# Editing a minibinder against a mycobacterial amidase

The surface this binder covers combines an exposed strand edge, aromatic side chains on that strand and a nearby helix, and a scattering of charges. It belongs to an amidase from Mycobacteriaceae, possibly just one domain of the enzyme. All structures and binding changes here come from computation, not from measurement.

Target sequence: MRNGARITITCYARGTVFDGGPYDMSTDLWNRLADGGYVTDAMLDTGSDDPVVPPCATESMRPAQPRAAGRTVGSNPGEEGSALWGALEKWYFASGKRSYPAVDGAPRDLASSARAAGWTVVREPRDRAVVVIPPGVLDAPGTGHVAWVDATSSRPDGTYLRITEMAAPDTAPHIWSGRTVRALPELSYILLP

The starting binder, 81 residues long: RKKTPKNENKKYRYRIDMVFFFPDTGKVVPITVEYYSDTDDAYEIMFSDKVHNQAFAELEKYEGGGFATWRLESIRIERIR

At the outset, the binder's first helix lies against the target's Glu89, Phe93 and Lys97, and its second helix reaches the target's Arg162. Its third strand pairs with the target strand around Trp176 and Gly178. Every edit is to the binder, and the parent is the best design so far.

## Trial 1: R1M, F47M, N53D, W70L

With R1M, F47M, N53D and W70L, the design falls far behind in the prediction. No reliable bound arrangement emerges. The edits remove the binder's Phe47 ring from the target's Glu89, Phe93 and Trp176, shrink its Trp70 beside the paired strand, and change charges at positions 1 and 53. Their effects cannot be separated.

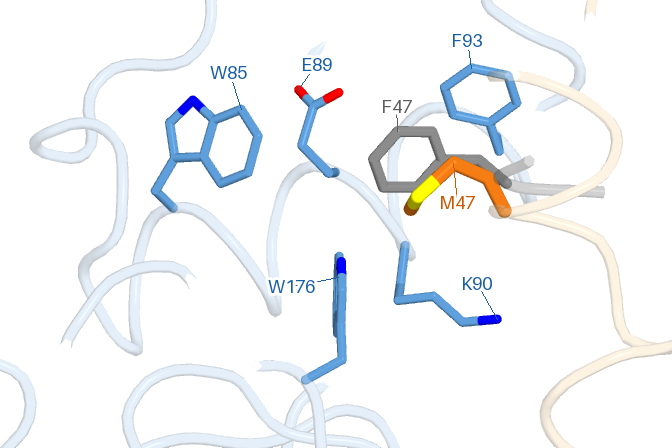
F47M with target Trp85, Glu89, Lys90, Phe93 and Trp176; close-ups show old side chains in gray, new ones in orange and target residues in blue. In every panel, a dashed line is a polar contact in that particular model; the text counts only contacts that most of the models share.

## Trial 2: R1Q, K2N

R1Q and K2N leave predicted binding about level, so the parent stays. The binder's Arg1 rests on the target's Ser48 and its Lys2 only grazes Gly47, while neither replacement holds a lasting contact. These terminal charges seem to contribute little in this parent.

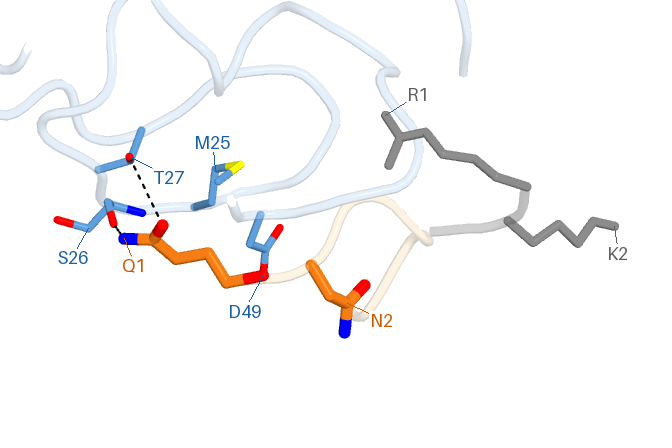
R1Q and K2N near target Met25, Ser26, Thr27 and Asp49, with the old binder overlaid on the new pose.

## Trial 3: M46F, F67Y

M46F with F67Y comes out ahead in the prediction and becomes the parent. In the first helix, Met46 has no stable partner, whereas Phe46 packs against the target's Trp176. In a binder loop, Tyr67 keeps the backbone hydrogen bond to the target's Thr180 but shifts its packing to Arg162. Both aromatic contacts could help.

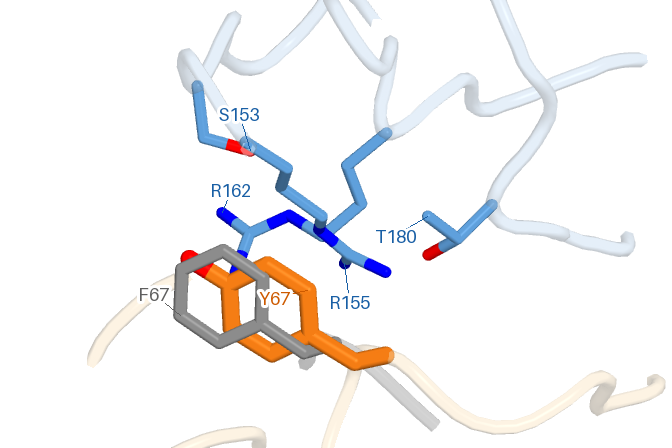
F67Y with target Ser153, Arg155, Arg162 and Thr180.

## Trial 4: P5I, E44Q, F46M, F56W

P5I, E44Q, F46M and F56W together make a much poorer predicted binder. The binder's Gln44 loses the salt bridge to the target's Lys97, and Met46 gives up the Trp176 contact. Its Trp56 leaves the target's Arg162 for Phe18 and Met43, while Ile5, like the proline, only brushes the target's Tyr23. The lost contacts probably outweigh the new ones.

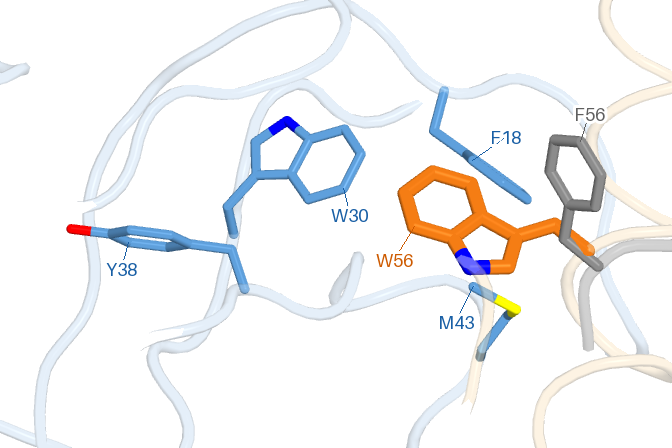
F56W near target Phe18, Trp30, Tyr38 and Met43, with the old binder overlaid on the new pose.

## Trial 5: D49S, W70F

The pair D49S and W70F scores far below the parent in predicted binding. Serine cannot keep the salt bridge from the binder's Asp49 to the target's Arg128, and phenylalanine offers less surface than Trp70 lays on the target's Thr164, Ser177 and Gly178. The model finds no dependable placement, so the cause remains uncertain.

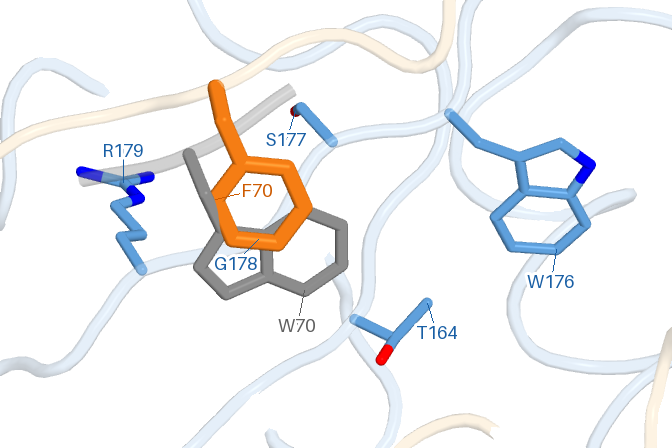
W70F with target Thr164, Trp176, Ser177, Gly178 and Arg179.

## Trial 6: Y43K, Y67P

Y43K and Y67P put the design behind in the prediction. The binder's Lys43 still lies against the target's Phe93, as the tyrosine does. Its Pro67 touches the target's Thr180 but loses the backbone hydrogen bond there and the packing on Arg162. Proline's missing backbone NH may matter, although the lysine could share the blame.

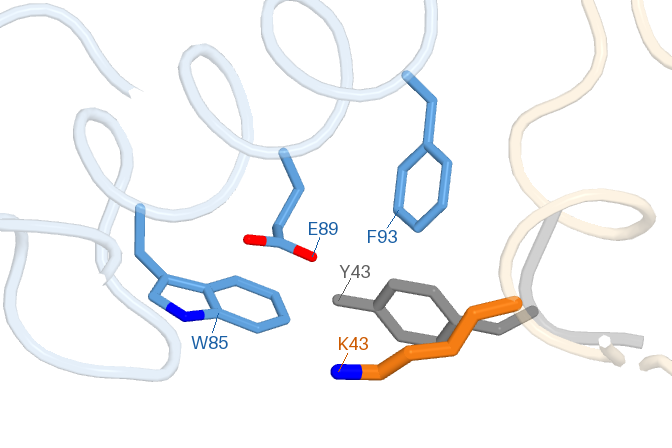
Y43K with target Trp85, Glu89 and Phe93.

## Trial 7: F47L, D49S, A57D, L72Y

F47L, D49S, A57D and L72Y give a better predicted binder, and all are carried forward. Leu47 retains the phenylalanine's packing and adds a backbone hydrogen bond to the target's Lys90. Ser49 trades the salt bridge with the target's Arg128 for hydrogen bonds to Trp148 and Asp150, and the binder's Asn53 also settles on Asp150. Asp57 pairs with the target's Arg162, where alanine has no partner.

Tyr72, meanwhile, loses the backbone bond to the target's Trp176. The second helix's new polar contacts plausibly compensate, but no edit is isolated.

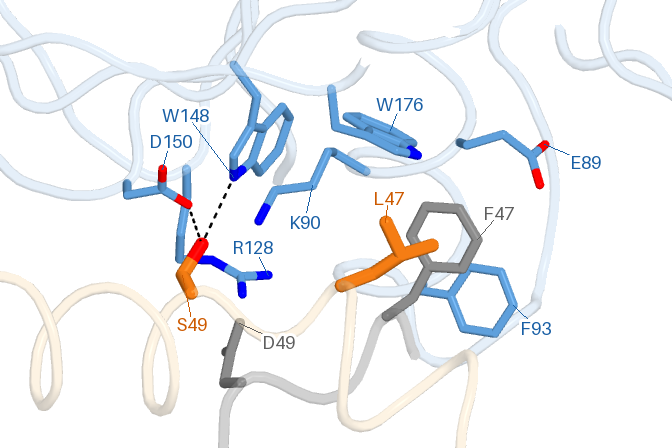
F47L and D49S with target Glu89, Lys90, Phe93, Arg128, Trp148, Asp150 and Trp176.

## Trial 8: F46W, H52R, E60N, R71K

The prediction puts F46W, H52R, E60N and R71K far behind the parent. No trustworthy complex results. Asn60 lacks the charge that pairs the binder's Glu60 with the target's Arg155 and Arg162, and Arg52 brings positive charge where histidine bonds to the target's Lys90. Extra bulk against the target's Trp176, or losing Arg71's fit on its Ser177, may also hurt.

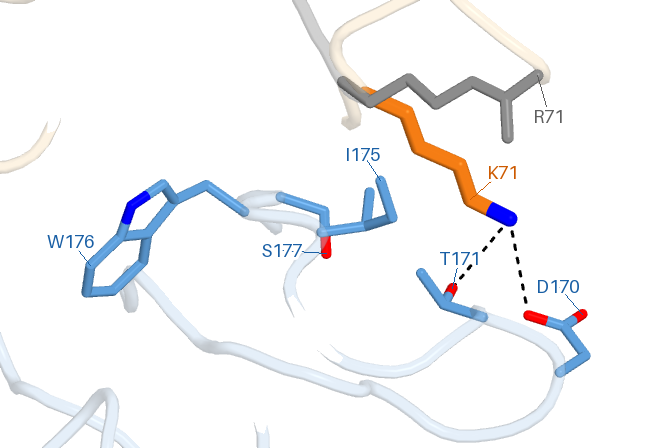
R71K with target Asp170, Thr171, Ile175, Trp176 and Ser177.

## Trial 9: N53D

N53D alone makes a far poorer predicted binder. The binder's Asn53 hydrogen-bonds to both the target's Arg162 and the backbone of its Asp150. Aspartate forms a salt bridge with Arg162 but loses the Asp150 contacts. The likely problem is that a carboxylate cannot donate a hydrogen bond and repels a neighboring acid. This may also contribute to trial 1's result.

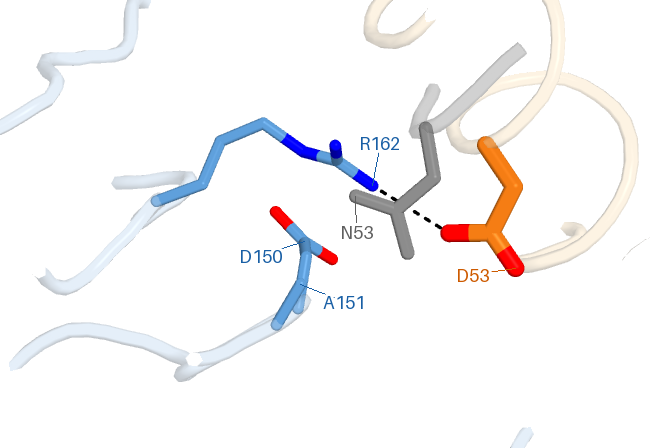
N53D with target Asp150, Ala151 and Arg162.

## Trial 10: W70F

On its own, W70F scores above the parent in predicted binding and is kept. Phe70 loses tryptophan's contact with the target's Ser177 and its side-chain hydrogen bond, but preserves packing and backbone pairing with Gly178. The binder's Tyr72 now pairs with the target's Trp176, suggesting that the strands fit together better.

Both edits from trial 5 are now in the parent, so their effect apparently depends on the surrounding residues.

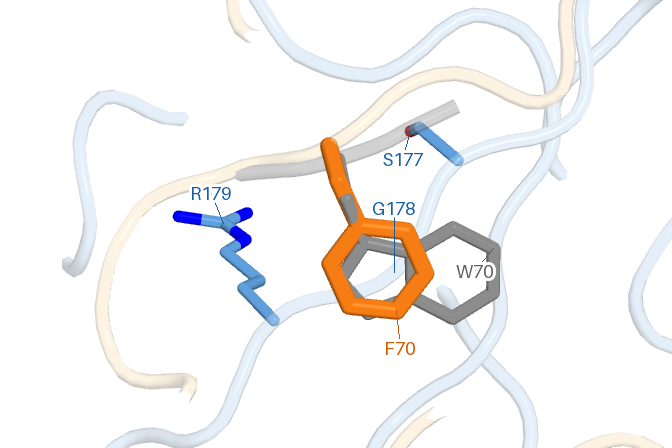
W70F with target Ser177, Gly178 and Arg179.

## Trial 11: E44K

E44K drops the design far behind in the prediction. The binder's Lys44 still packs on the target's Phe93, but the salt bridge to Lys97 disappears, as do the binder's Asn53 bonds to the target's Arg162. Putting like charges together probably unsettles the interface, and trial 4's neutral glutamine also loses this bridge.

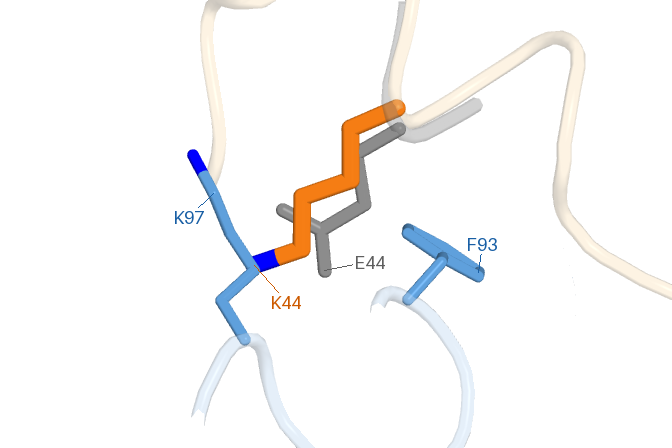
E44K with target Phe93 and Lys97.

## Trial 12: H52A, A68V

Together, H52A and A68V yield a better predicted binder, which becomes the parent. Ala52 gives up histidine's hydrogen bonds to the target's Lys90 and Thr164 and sits against Asp150. Val68 pairs its backbone with the target's Thr180, where alanine only skims the strand. Valine's preference for strands may extend the pairing, though the smaller residue at 52 could help too.

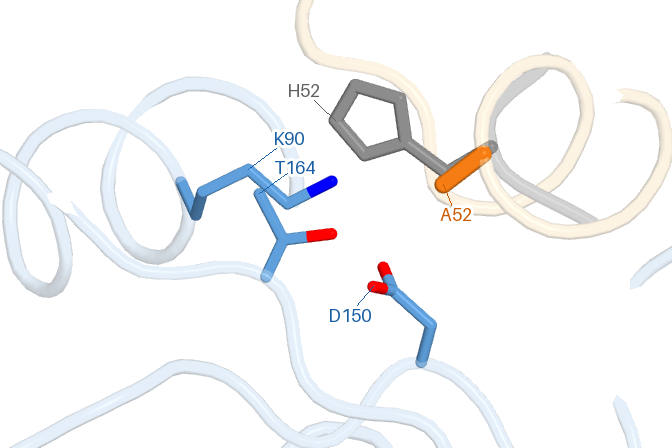
H52A near target Lys90, Asp150 and Thr164, with the old binder overlaid on the new pose.

## Trial 13: E60V

With E60V, the design scores far below the parent in predicted binding. The binder's Glu60 forms a salt bridge with the target's Arg162, whereas valine finds no lasting partner. The binder shifts, and its first helix loses contacts with the target's Glu89 and Phe93. The acid seems to help position the whole binder.

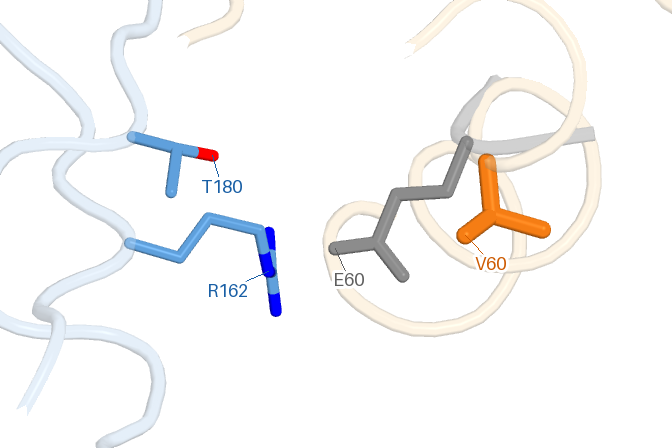
E60V with target Arg162 and Thr180.

## Trial 14: M18A

M18A comes out behind in the prediction. Neither residue at this position in the binder's first strand has a stable target contact, yet the binder's Lys3 loses its hold on the target's Tyr23, Met25 and Asp41 backbone. Direct contacts do not explain this, though methionine may support the binder's fold.

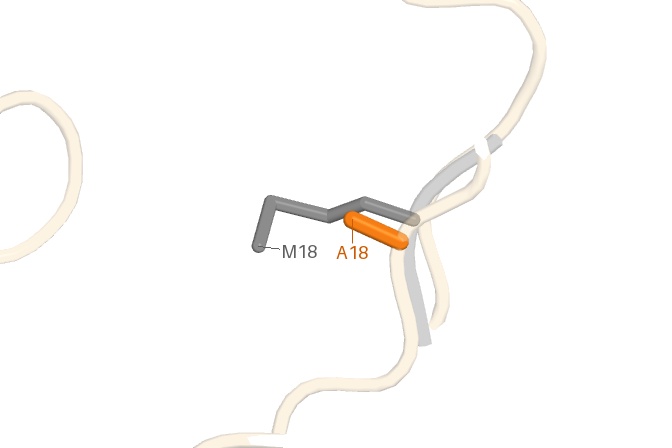
M18A, with no target residue near enough to draw.

## Trial 15: R1N, L47W, E60H, R71H

The combination R1N, L47W, E60H and R71H is a much poorer predicted binder. Its position on the target is unresolved. The edits remove the charges that link the binder's Arg1 to the target's Asp49 and its Glu60 to Arg162. Trp47 may crowd the target's Phe93 and Trp176, and His71 may not match arginine's reach to the target's Thr171 and Ile175.

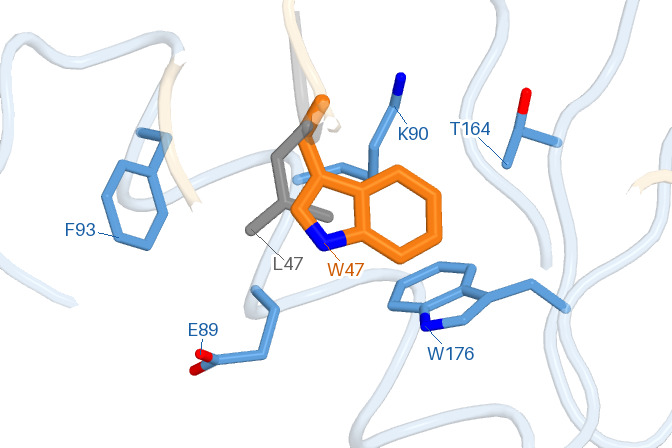
L47W near target Glu89, Lys90, Phe93, Thr164 and Trp176, with the variant overlaid on the earlier pose.

## Trial 16: T4F, F70Q

T4F and F70Q land far behind the parent in the prediction. The binder's Phe4, like threonine, only grazes the target's Tyr23. Its Gln70 loses both packing and backbone pairing with the target's Gly178, making it the likelier cause. Glycine leaves an open surface that a flat ring probably covers better.

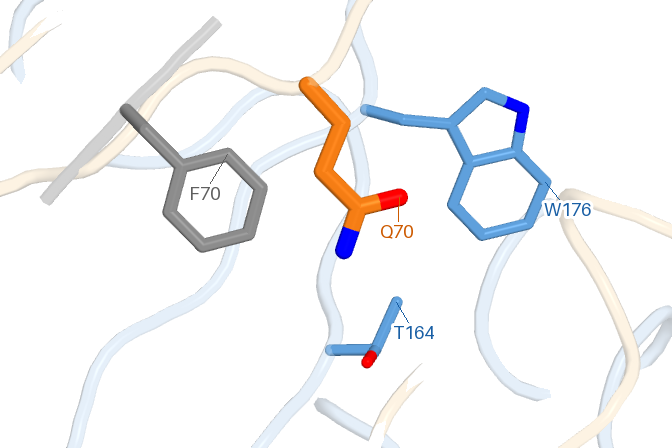
F70Q near target Thr164 and Trp176, with the old binder overlaid on the new pose.

## What this target wants from a binder

The best design comes from trial 12 and carries M46F, F47L, D49S, H52A, A57D, F67Y, A68V, W70F and L72Y. It is a far better predicted binder than the start, with a confidently modelled interface.

Its sequence: RKKTPKNENKKYRYRIDMVFFFPDTGKVVPITVEYYSDTDDAYEIFLSSKVANQAFDELEKYEGGGYVTFRYESIRIERIR

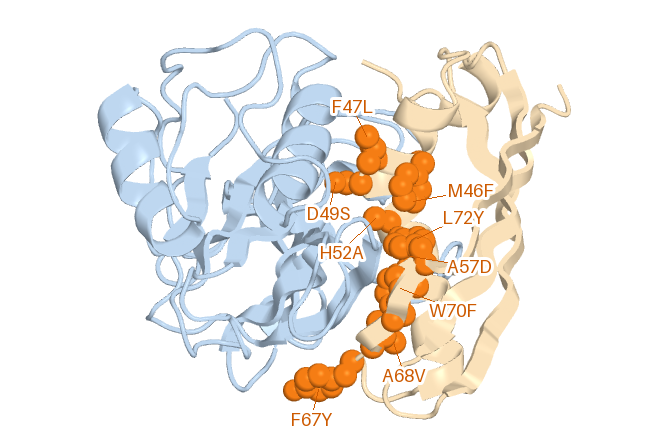
The whole final complex, with the target pale blue, the binder pale orange and side chains changed from the start as orange spheres.

The predictions favor a binder strand whose residues 68, 70 and 72 pair with the target's Thr180, Gly178 and Trp176. Position 70 suits an aromatic ring, with phenylalanine preferred in the later background. In the first helix, they favor Phe46 and Leu47 against the target's Trp176, and an acid at 44 facing its Lys97.

In the second helix, the favored pattern is neutral Ser49, Ala52 and Asn53 beside the target's Asp150, then Asp57 and Glu60 facing its Arg162. Support for positions 44, 53, 60 and 70 includes single edits, while the other choices rest on combinations.

The predictions argue against an acid at 53, a positive charge at 44, removing the acid at 60, and trimming the binder's Met18 to alanine. Glutamine at 70, proline at 67 and tryptophan at 46, 47 or 56 are also suspect, though each appears only alongside other edits.